The target is a TRAM domain-containing protein from Halobacteria: MTLTRSDVERGDRVVVSFADDDEEEYAGEVTGLAEHRIRIEPDASVVTRIRVGVDDAGQPAGARVETHHRELTREVADLEFEG

The starting antibody Fv, numbered sequentially along each chain, is: VH: EVKLHQSGAELVNPGASVKISCKAPGYTLTDNYIEWVKQRPGHGLEWIGEIYTGNGKTNYNEKFKDKATFTADTSSNTAYMQLSSLTSDDSAVYYCAKLSVTYWGQGTTVTVSS VL: DIELTQSPSSMYASLGERVTITCKASQDEDWDINWFQQKPGKSPKTLIYHVSKLHDGVPSRFSGSGSGQDYSLIISSLEFEDMGIYYCLQTEDLPWTFGGGTKLELK

The predicted pose of the binder on its target:
Amino acid sequence: MTLTRSDVERGDRVVVSFADDDEEEYAGEVTGLAEHRIRIEPDASVVTRIRVGVDDAGQPAGARVETHHRELTREVADLEFEG
Amino acid sequence: EVKLHQSGAELVNPGASVKISCKAPGYTLTDNYIEWVKQRPGHGLEWIGEIYTGNGKTNYNEKFKDKATFTADTSSNTAYMQLSSLTSDDSAVYYCAKLSVTYWGQGTTVTVSS
Amino acid sequence: DIELTQSPSSMYASLGERVTITCKASQDEDWDINWFQQKPGKSPKTLIYHVSKLHDGVPSRFSGSGSGQDYSLIISSLEFEDMGIYYCLQTEDLPWTFGGGTKLELK
Repeated sequence: MTLTRSDVERGDRVVVSFADDDEEEYAGEVTGLAEHRIRIEPDASVVTRIRVGVDDAGQPAGARVETHHRELTREVADLEFEG
Repeated sequence: EVKLHQSGAELVNPGASVKISCKAPGYTLTDNYIEWVKQRPGHGLEWIGEIYTGNGKTNYNEKFKDKATFTADTSSNTAYMQLSSLTSDDSAVYYCAKLSVTYWGQGTTVTVSS
Repeated sequence: DIELTQSPSSMYASLGERVTITCKASQDEDWDINWFQQKPGKSPKTLIYHVSKLHDGVPSRFSGSGSGQDYSLIISSLEFEDMGIYYCLQTEDLPWTFGGGTKLELK
């Protein structure tokens, strides 16, 4: 069951997975929150930030995934607490 | 030194259109966001909008949605902004940028003759 | 749209002085604040991104901090090359918005 915007707080450890590759996921820390966005700093060095967009119901939708040289849009498959 | 290279200065007549290019050699434009920014003295900096080159989806600042049109050509690693129905208010320096406005092009000066 | 209010709008400072420039957001959230410098006739140069992260090649005398509505750029010891205009920028909610700028001049 995917987490919603209201389920998370800054400092939470989370795991994000993507609809376009069900084997790819990133663990990280929630470093910022806004009404329609959850900002995650992932542990991976090549991915520097993940900004998960949320709809009016707080459900994760698209994410902007930032590397040192690119920023991609990916569809979120799941957001869950690490562990 | 700047990784984004923009087309040169433009002097244009009112009512005309202009198309500014932004080339990203050394970066793959495919699956990337390109941001566009306007700078005028006395009006500061304004975000015009962005294009995601992976699927061509655009997000326009509402203020500019009837002024600017973004396109991209991934085969040439070039993004474009067209400005239409030019007026003196459109005279400005225009920048492209990437990574949520962390890497900037050198700017393109557009001057609309009066 | 989120407004960013920079203070001061301009200032004079001496070489070696600690300089603090502030950026106040119109709403109390976790803003992704970036700082950049622009010299006359030049394109902007990013100094700080993600509130506090130093961009590549930027001297360590620059730092950023903040949360909620209040964010700061600090130059620990001013150098001659630091003259210019400094802007904050939020990249959290569309549309992206800029502060009005702070002109830094040598005393």

All structures and shifts in binding described here are computed predictions, and none has been checked by measurement.

## Variant 1: heavy-chain position 32

Heavy-chain Asn32Ser, in CDR-H1, replaces an amide that hydrogen-bonds to the backbone of target Glu71. Predicted affinity is lower than for the starting design, which remains the incumbent. The variant cannot be placed reliably on the target, so its contacts are unknown. Serine may be too short to engage this stretch of the surface.

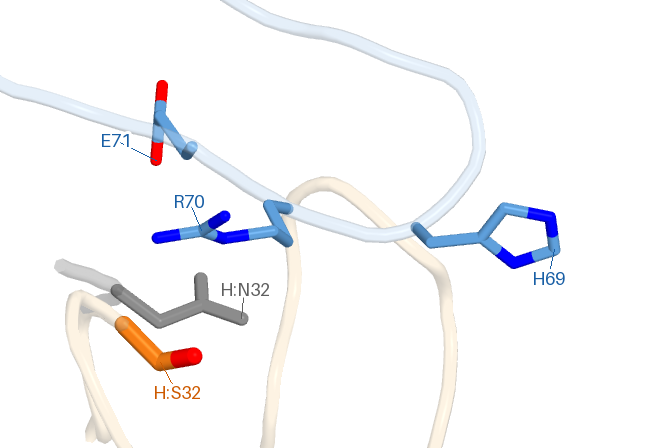
Heavy-chain Asn32Ser beside target His69, Arg70 and Glu71, with the old side chain gray, the new one orange and target residues blue. In every panel, a dashed line is a polar contact in that particular model; the text follows the consensus of the predictions, so the two can differ.

## Variant 2: heavy-chain position 52

Heavy-chain Tyr52Arg, in CDR-H2, removes a ring that rests against target Leu72 and Thr73 and hydrogen-bonds to the latter's backbone. The change is predicted to be strongly deleterious and is dropped. No dependable binding geometry emerges. A flexible cation is probably a poor substitute for an aromatic face against leucine, particularly on an arginine-rich target.

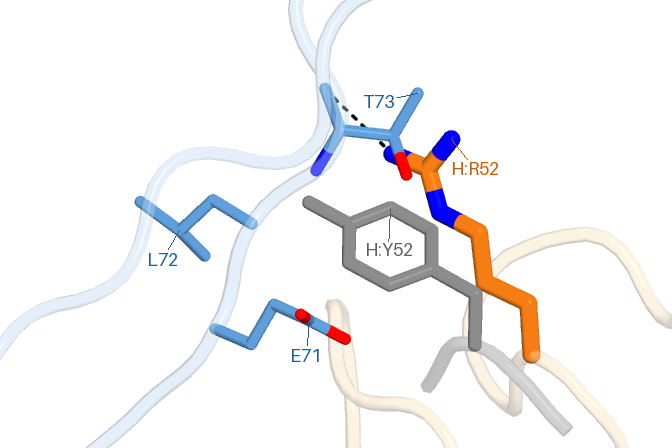
Heavy-chain Tyr52Arg with target Glu71, Leu72 and Thr73.

## Variant 3: two CDR1 positions

Heavy-chain Tyr33Phe is paired with light-chain Glu29Asp. The tyrosine lies against target Arg64 and Glu71 and hydrogen-bonds to Thr73, while the glutamate rests on target Ala34. The pair is predicted to be neutral, so the incumbent stands. Phenylalanine keeps the packing without the hydrogen bond, and aspartate only grazes target Leu33 and Ala34. Unless the changes offset each other, the ring seems to matter more than its hydroxyl.

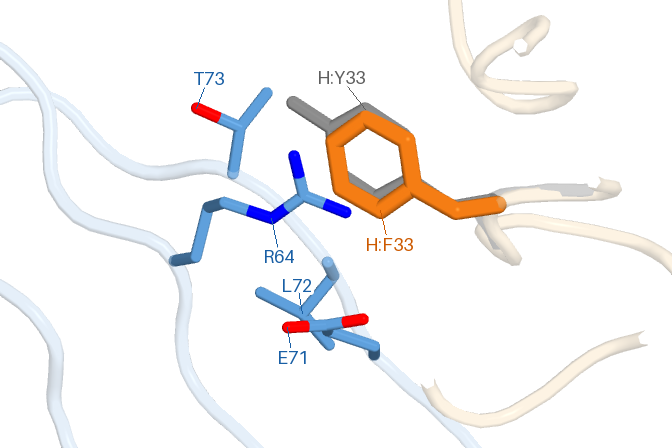
Heavy-chain Tyr33Phe with target Arg64, Glu71, Leu72 and Thr73.

## Variant 4: CDR-H3 and CDR-L2

Heavy-chain Ser100Tyr accompanies light-chain His50Asn. The serine hydrogen-bonds to target Arg51 and Glu71; the histidine lies against target Arg49 and hydrogen-bonds to it and to Glu66. This variant comes out behind in the prediction and is set aside. Its position on the target is uncertain. Tyrosine may crowd a site suited to a small polar group, or asparagine may miss the histidine's contacts.

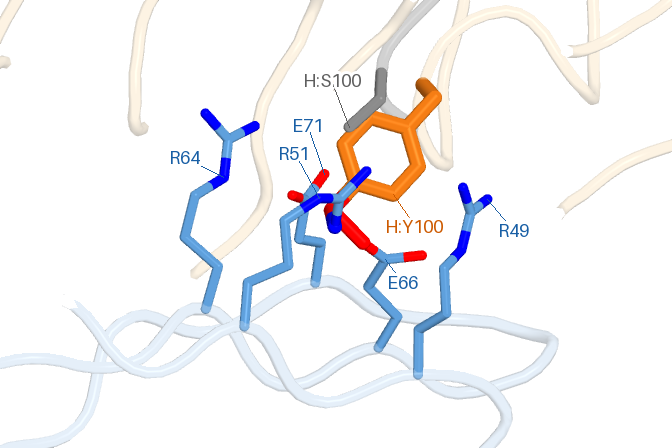
Heavy-chain Ser100Tyr among target Arg49, Arg51, Arg64, Glu66 and Glu71.

## Variant 5: neighbors in CDR-H1

Heavy-chain Asp31Met and Asn32Gln alter, respectively, a salt bridge to target Arg70 and the hydrogen bond to the target's Glu71 backbone. Predicted affinity is much lower, and the pair is discarded. The modelling yields no trustworthy complex. Removing a negative charge beside an arginine could be costly, but the two effects cannot be separated.

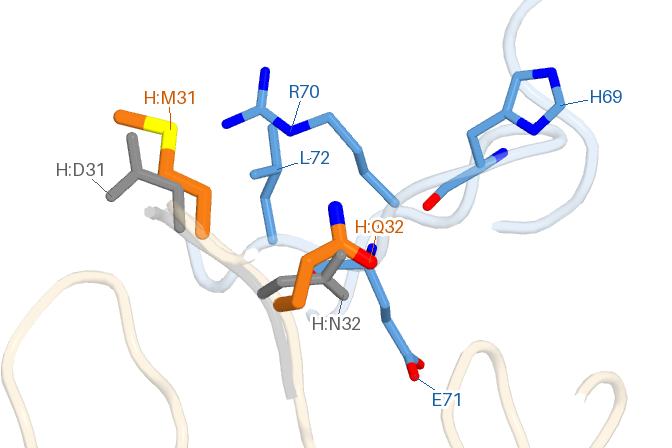
Heavy-chain Asp31Met and Asn32Gln, laid onto the earlier design's pose, with target His69, Arg70, Glu71 and Leu72.

## Variant 6: CDR-H3 and CDR-L1

Heavy-chain Ser100Tyr is combined with light-chain Asp32Val. The serine bonds to target Arg51 and Glu71, and the aspartate forms a salt bridge with target Arg49. The variant underperforms badly in silico, leaving the incumbent in place. Its contacts cannot be assigned with confidence. The deficit exceeds that of variant 4, which shares the tyrosine, suggesting that valine in place of this acid is more disruptive than light-chain His50Asn.

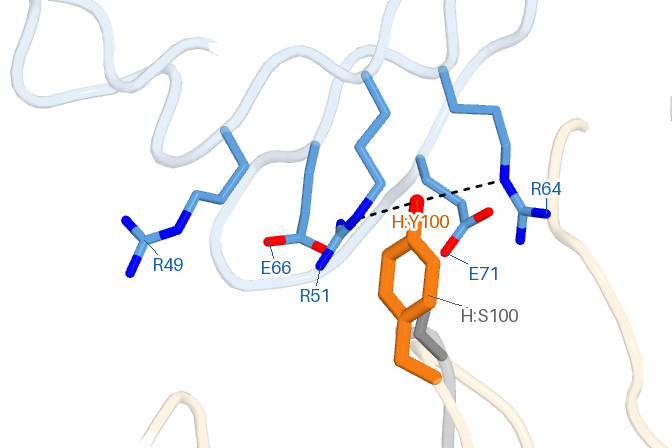
Heavy-chain Ser100Tyr with target Arg49, Arg51, Arg64, Glu66 and Glu71.

## Variant 7: light-chain position 96

Light-chain Trp96Tyr, in CDR-L3, replaces an indole that only brushes target Arg51 and Arg64. Predicted affinity is higher, and this variant becomes the incumbent. Tyrosine hydrogen-bonds to both arginines, probably because its hydroxyl offers them an acceptor that tryptophan lacks. Contacts also shift around target Arg49, which gains packing from light-chain Asp32 and a bond to the light-chain Thr91 backbone but loses its bond to light-chain His50.

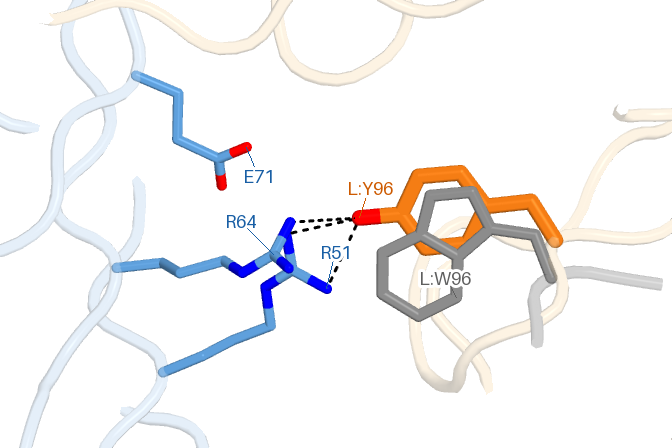
Light-chain Trp96Tyr with target Arg51, Arg64 and Glu71.

## Variant 8: two heavy-chain tyrosines

Heavy-chain Tyr33Val and Tyr52Thr remove two rings. In the incumbent, the first packs against target Arg64 and Glu71 and hydrogen-bonds to Arg64 and Thr73; the second covers target Leu72 and Thr73 and bonds to the Thr73 backbone. The pair is predicted to be deleterious and is not kept.

Valine reaches only target Leu72, and threonine hydrogen-bonds to target Thr73. Several light-chain contacts also disappear, including the salt bridge from Lys53 to target Glu41. The smaller side chains probably cover too little surface to hold the Fv in the same position.

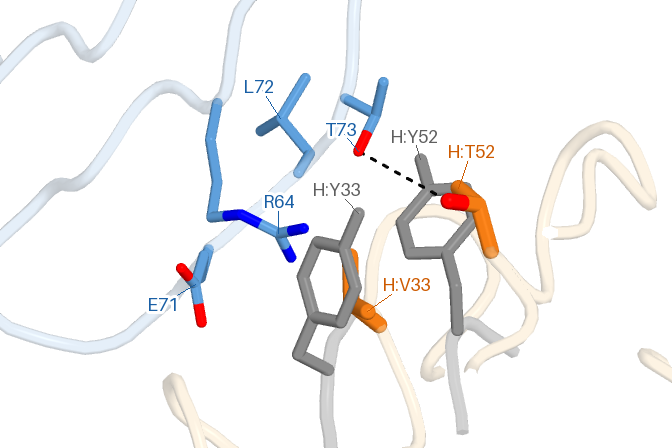
Heavy-chain Tyr33Val and Tyr52Thr with target Arg64, Glu71, Leu72 and Thr73.

## Variant 9: light-chain position 93

Light-chain Asp93Gly, in CDR-L3, deletes a side chain that forms a salt bridge with target Arg37 in the incumbent. Predicted affinity is essentially unchanged, and aspartate stays. Glycine makes no persistent contact with the target, so the bridge appears to contribute little, as is common when water competes for both charges.

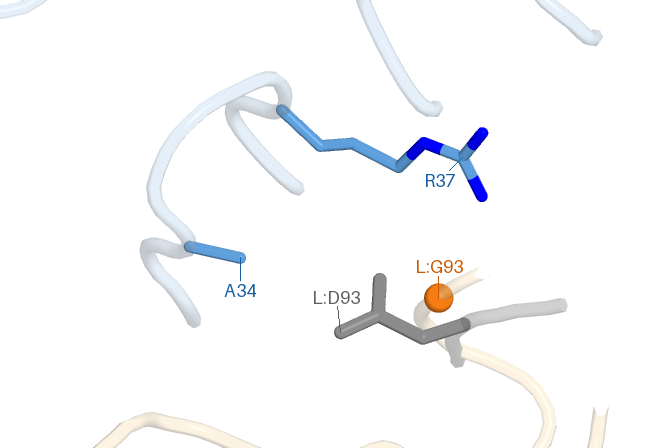
Light-chain Asp93Gly near target Ala34 and Arg37.

## Variant 10: CDR-H1 and CDR-L3

Heavy-chain Asn32Lys is joined by light-chain Glu92Asp. The asparagine bonds to the backbone of target Glu71. The glutamate packs and forms a salt bridge with target Arg39, while its backbone bonds to target Arg37 and Arg51. The variant comes out far behind in the prediction and is rejected. No reliable arrangement is found. Lysine near target Arg70 may be repelled, and aspartate may fall short of target Arg39; either could be responsible.

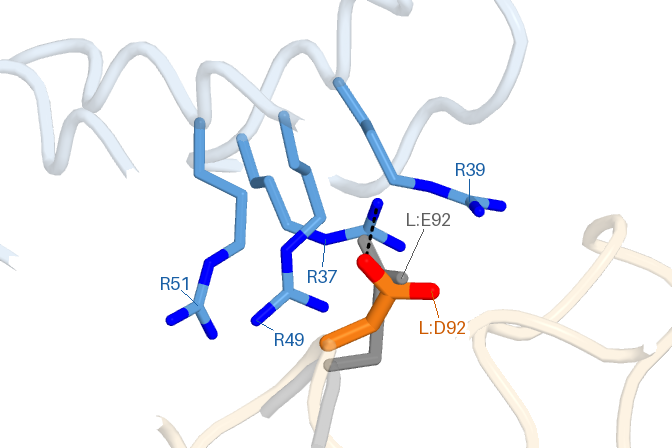
Light-chain Glu92Asp with target Arg37, Arg39, Arg49 and Arg51.

## Variant 11: CDR-H2 and CDR-L3

Heavy-chain Tyr52Arg is paired with light-chain Leu94Tyr. The original tyrosine covers target Leu72 and Thr73, whereas the leucine scarcely reaches target Arg64. Together the changes are predicted to be strongly deleterious, and neither is retained. The geometry of the complex is unresolved. The arginine alone had a similar effect in variant 2, so it probably suffices to explain this one, and little is learned about light-chain position 94.

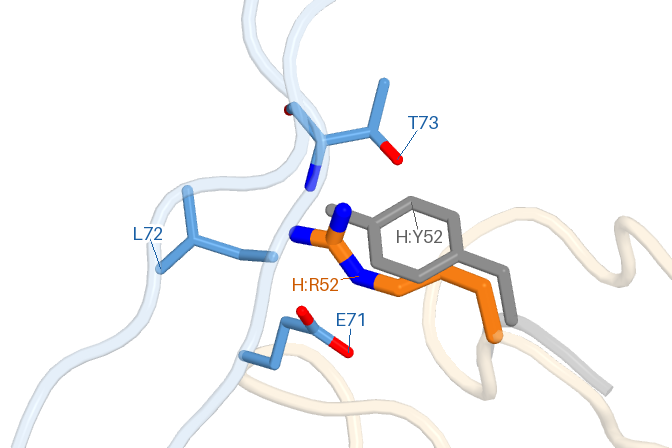
Heavy-chain Tyr52Arg, laid onto the earlier design's pose, with target Glu71, Leu72 and Thr73.

## Variant 12: light-chain position 30

Light-chain Asp30Trp, in CDR-L1, replaces an acid that lies against target Arg10 and Gly32 and forms a salt bridge with Arg10. The variant outperforms the incumbent in silico and takes its place. Tryptophan packs against target Arg10, and the bond from its backbone to target Arg39 persists. A broad indole may serve better than an ion pair here, offering cation–π attraction at a lower cost in shedding water.

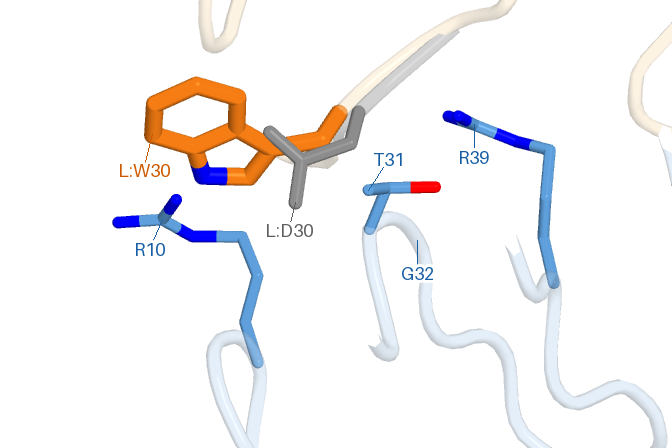
Light-chain Asp30Trp with target Arg10, Thr31, Gly32 and Arg39.

## Variant 13: heavy-chain position 99

Heavy-chain Leu99Ile lies in CDR-H3. The leucine touched target Glu66, Arg70 and Glu71 at the start but has no stable contact in the incumbent. The change is predicted to be beneficial and is carried forward.

Isoleucine nestles against target Glu66, His69, Arg70 and Glu71. New hydrogen bonds link the heavy-chain Tyr33 and Ser100 backbones to target Glu71, and heavy-chain Tyr103 to the backbone of target His68. Branching closer to the backbone may help seat the loop, so the benefit could extend beyond the side chain itself.

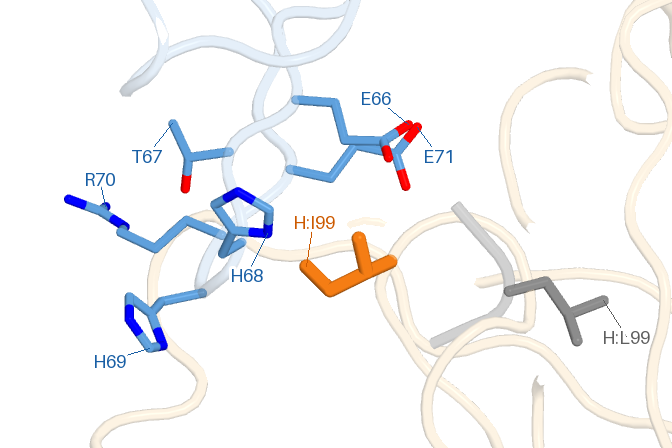
Heavy-chain Leu99Ile, with the old binder laid onto the new pose, beside target residues Glu66 through Glu71.

## Variant 14: light-chain position 93

Light-chain Asp93Glu lengthens the acid that pairs with target Arg37. Variant and incumbent come out level in the prediction, so aspartate is retained. Glutamate preserves the salt bridge and adds packing against the arginine. Taken with the glycine variant, this suggests a tolerant position where extra contact buys little.

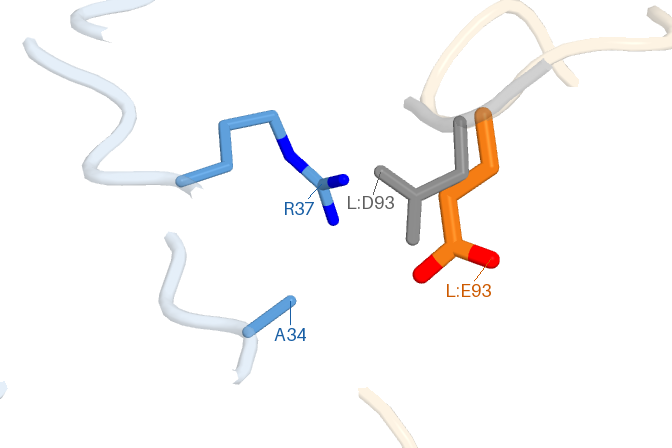
Light-chain Asp93Glu near target Ala34 and Arg37.

## Variant 15: CDR-H1 and CDR-L3

Heavy-chain Asn32Gln accompanies light-chain Thr91Asn. The asparagine now rests on target Arg70 as well as bonding to the Glu71 backbone. The threonine hydrogen-bonds to target Arg49, and its backbone bonds to target Arg49 and Arg51. Predicted affinity is higher, and the variant becomes the incumbent.

Glutamine keeps only the packing on target Arg70, while the new asparagine reproduces the threonine's bonds. Heavy-chain Asp31 trades its salt bridge with target Arg70 for a bond through its own backbone, and light-chain Asp32 loses packing on target Arg49. These contacts do not explain the gain, and neither change can be credited alone. Glutamine is evidently acceptable here, which casts suspicion on heavy-chain Asp31Met in variant 5, although the backgrounds differ.

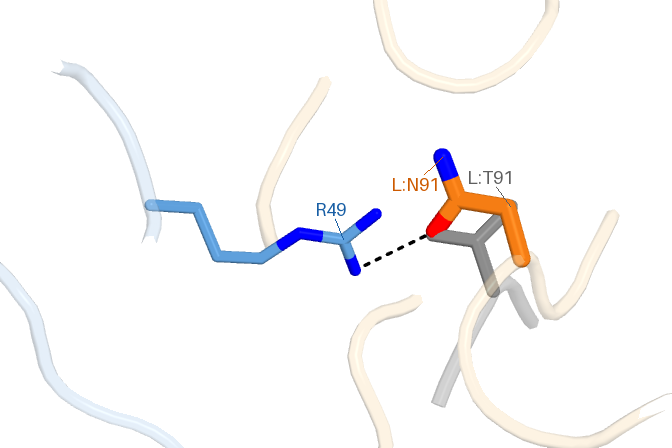
Light-chain Thr91Asn with target Arg49.

## The resulting design

The best design overall carries heavy-chain Asn32Gln and Leu99Ile with light-chain Asp30Trp, Thr91Asn and Trp96Tyr. It comes out far ahead of the start in the prediction, with a confidently modelled interface, although heavy-chain Ile99 is no longer among the steady contacts.

Its sequence is: VH: EVKLHQSGAELVNPGASVKISCKAPGYTLTDQYIEWVKQRPGHGLEWIGEIYTGNGKTNYNEKFKDKATFTADTSSNTAYMQLSSLTSDDSAVYYCAKISVTYWGQGTTVTVSS VL: DIELTQSPSSMYASLGERVTITCKASQDEWWDINWFQQKPGKSPKTLIYHVSKLHDGVPSRFSGSGSGQDYSLIISSLEFEDMGIYYCLQNEDLPYTFGGGTKLELK

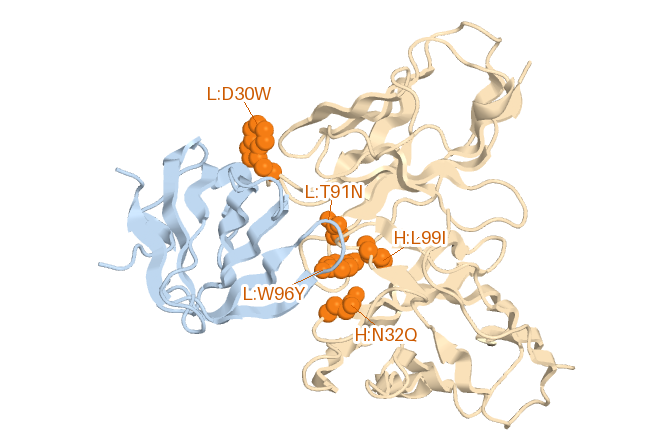
The final complex, with the target pale blue, the binder pale orange and side chains that differ from the start as orange spheres.

## What the target asks of a binder

The predictions favor meeting this arginine-rich surface with acids, hydrogen-bond acceptors and aromatic rings. Heavy-chain Glu35 and Glu50 pair with target Arg64, while light-chain Asp32 and Glu92 engage target Arg37, Arg39 and Arg49 between them. Light-chain position 96 favors a tyrosine bridging target Arg51 and Arg64, and light-chain position 30 prefers tryptophan to aspartate against target Arg10.

Along target residues 68–73, the favored heavy chain keeps rings at positions 33 and 52, isoleucine at 99, a small polar side chain at 100 and a neutral amide at 32. Asparagine suits light-chain position 91, at least alongside heavy-chain Gln32, whereas light-chain position 93 accepts glycine or either acid.

The predictions argue against arginine at heavy-chain position 52, serine at heavy-chain position 32 and shrinking both heavy-chain rings together. With less certainty, because these changes occur only in pairs, they also discourage tyrosine at heavy-chain position 100, lysine at heavy-chain position 32, and removing or shortening the acids at heavy-chain position 31 and light-chain positions 32 and 92.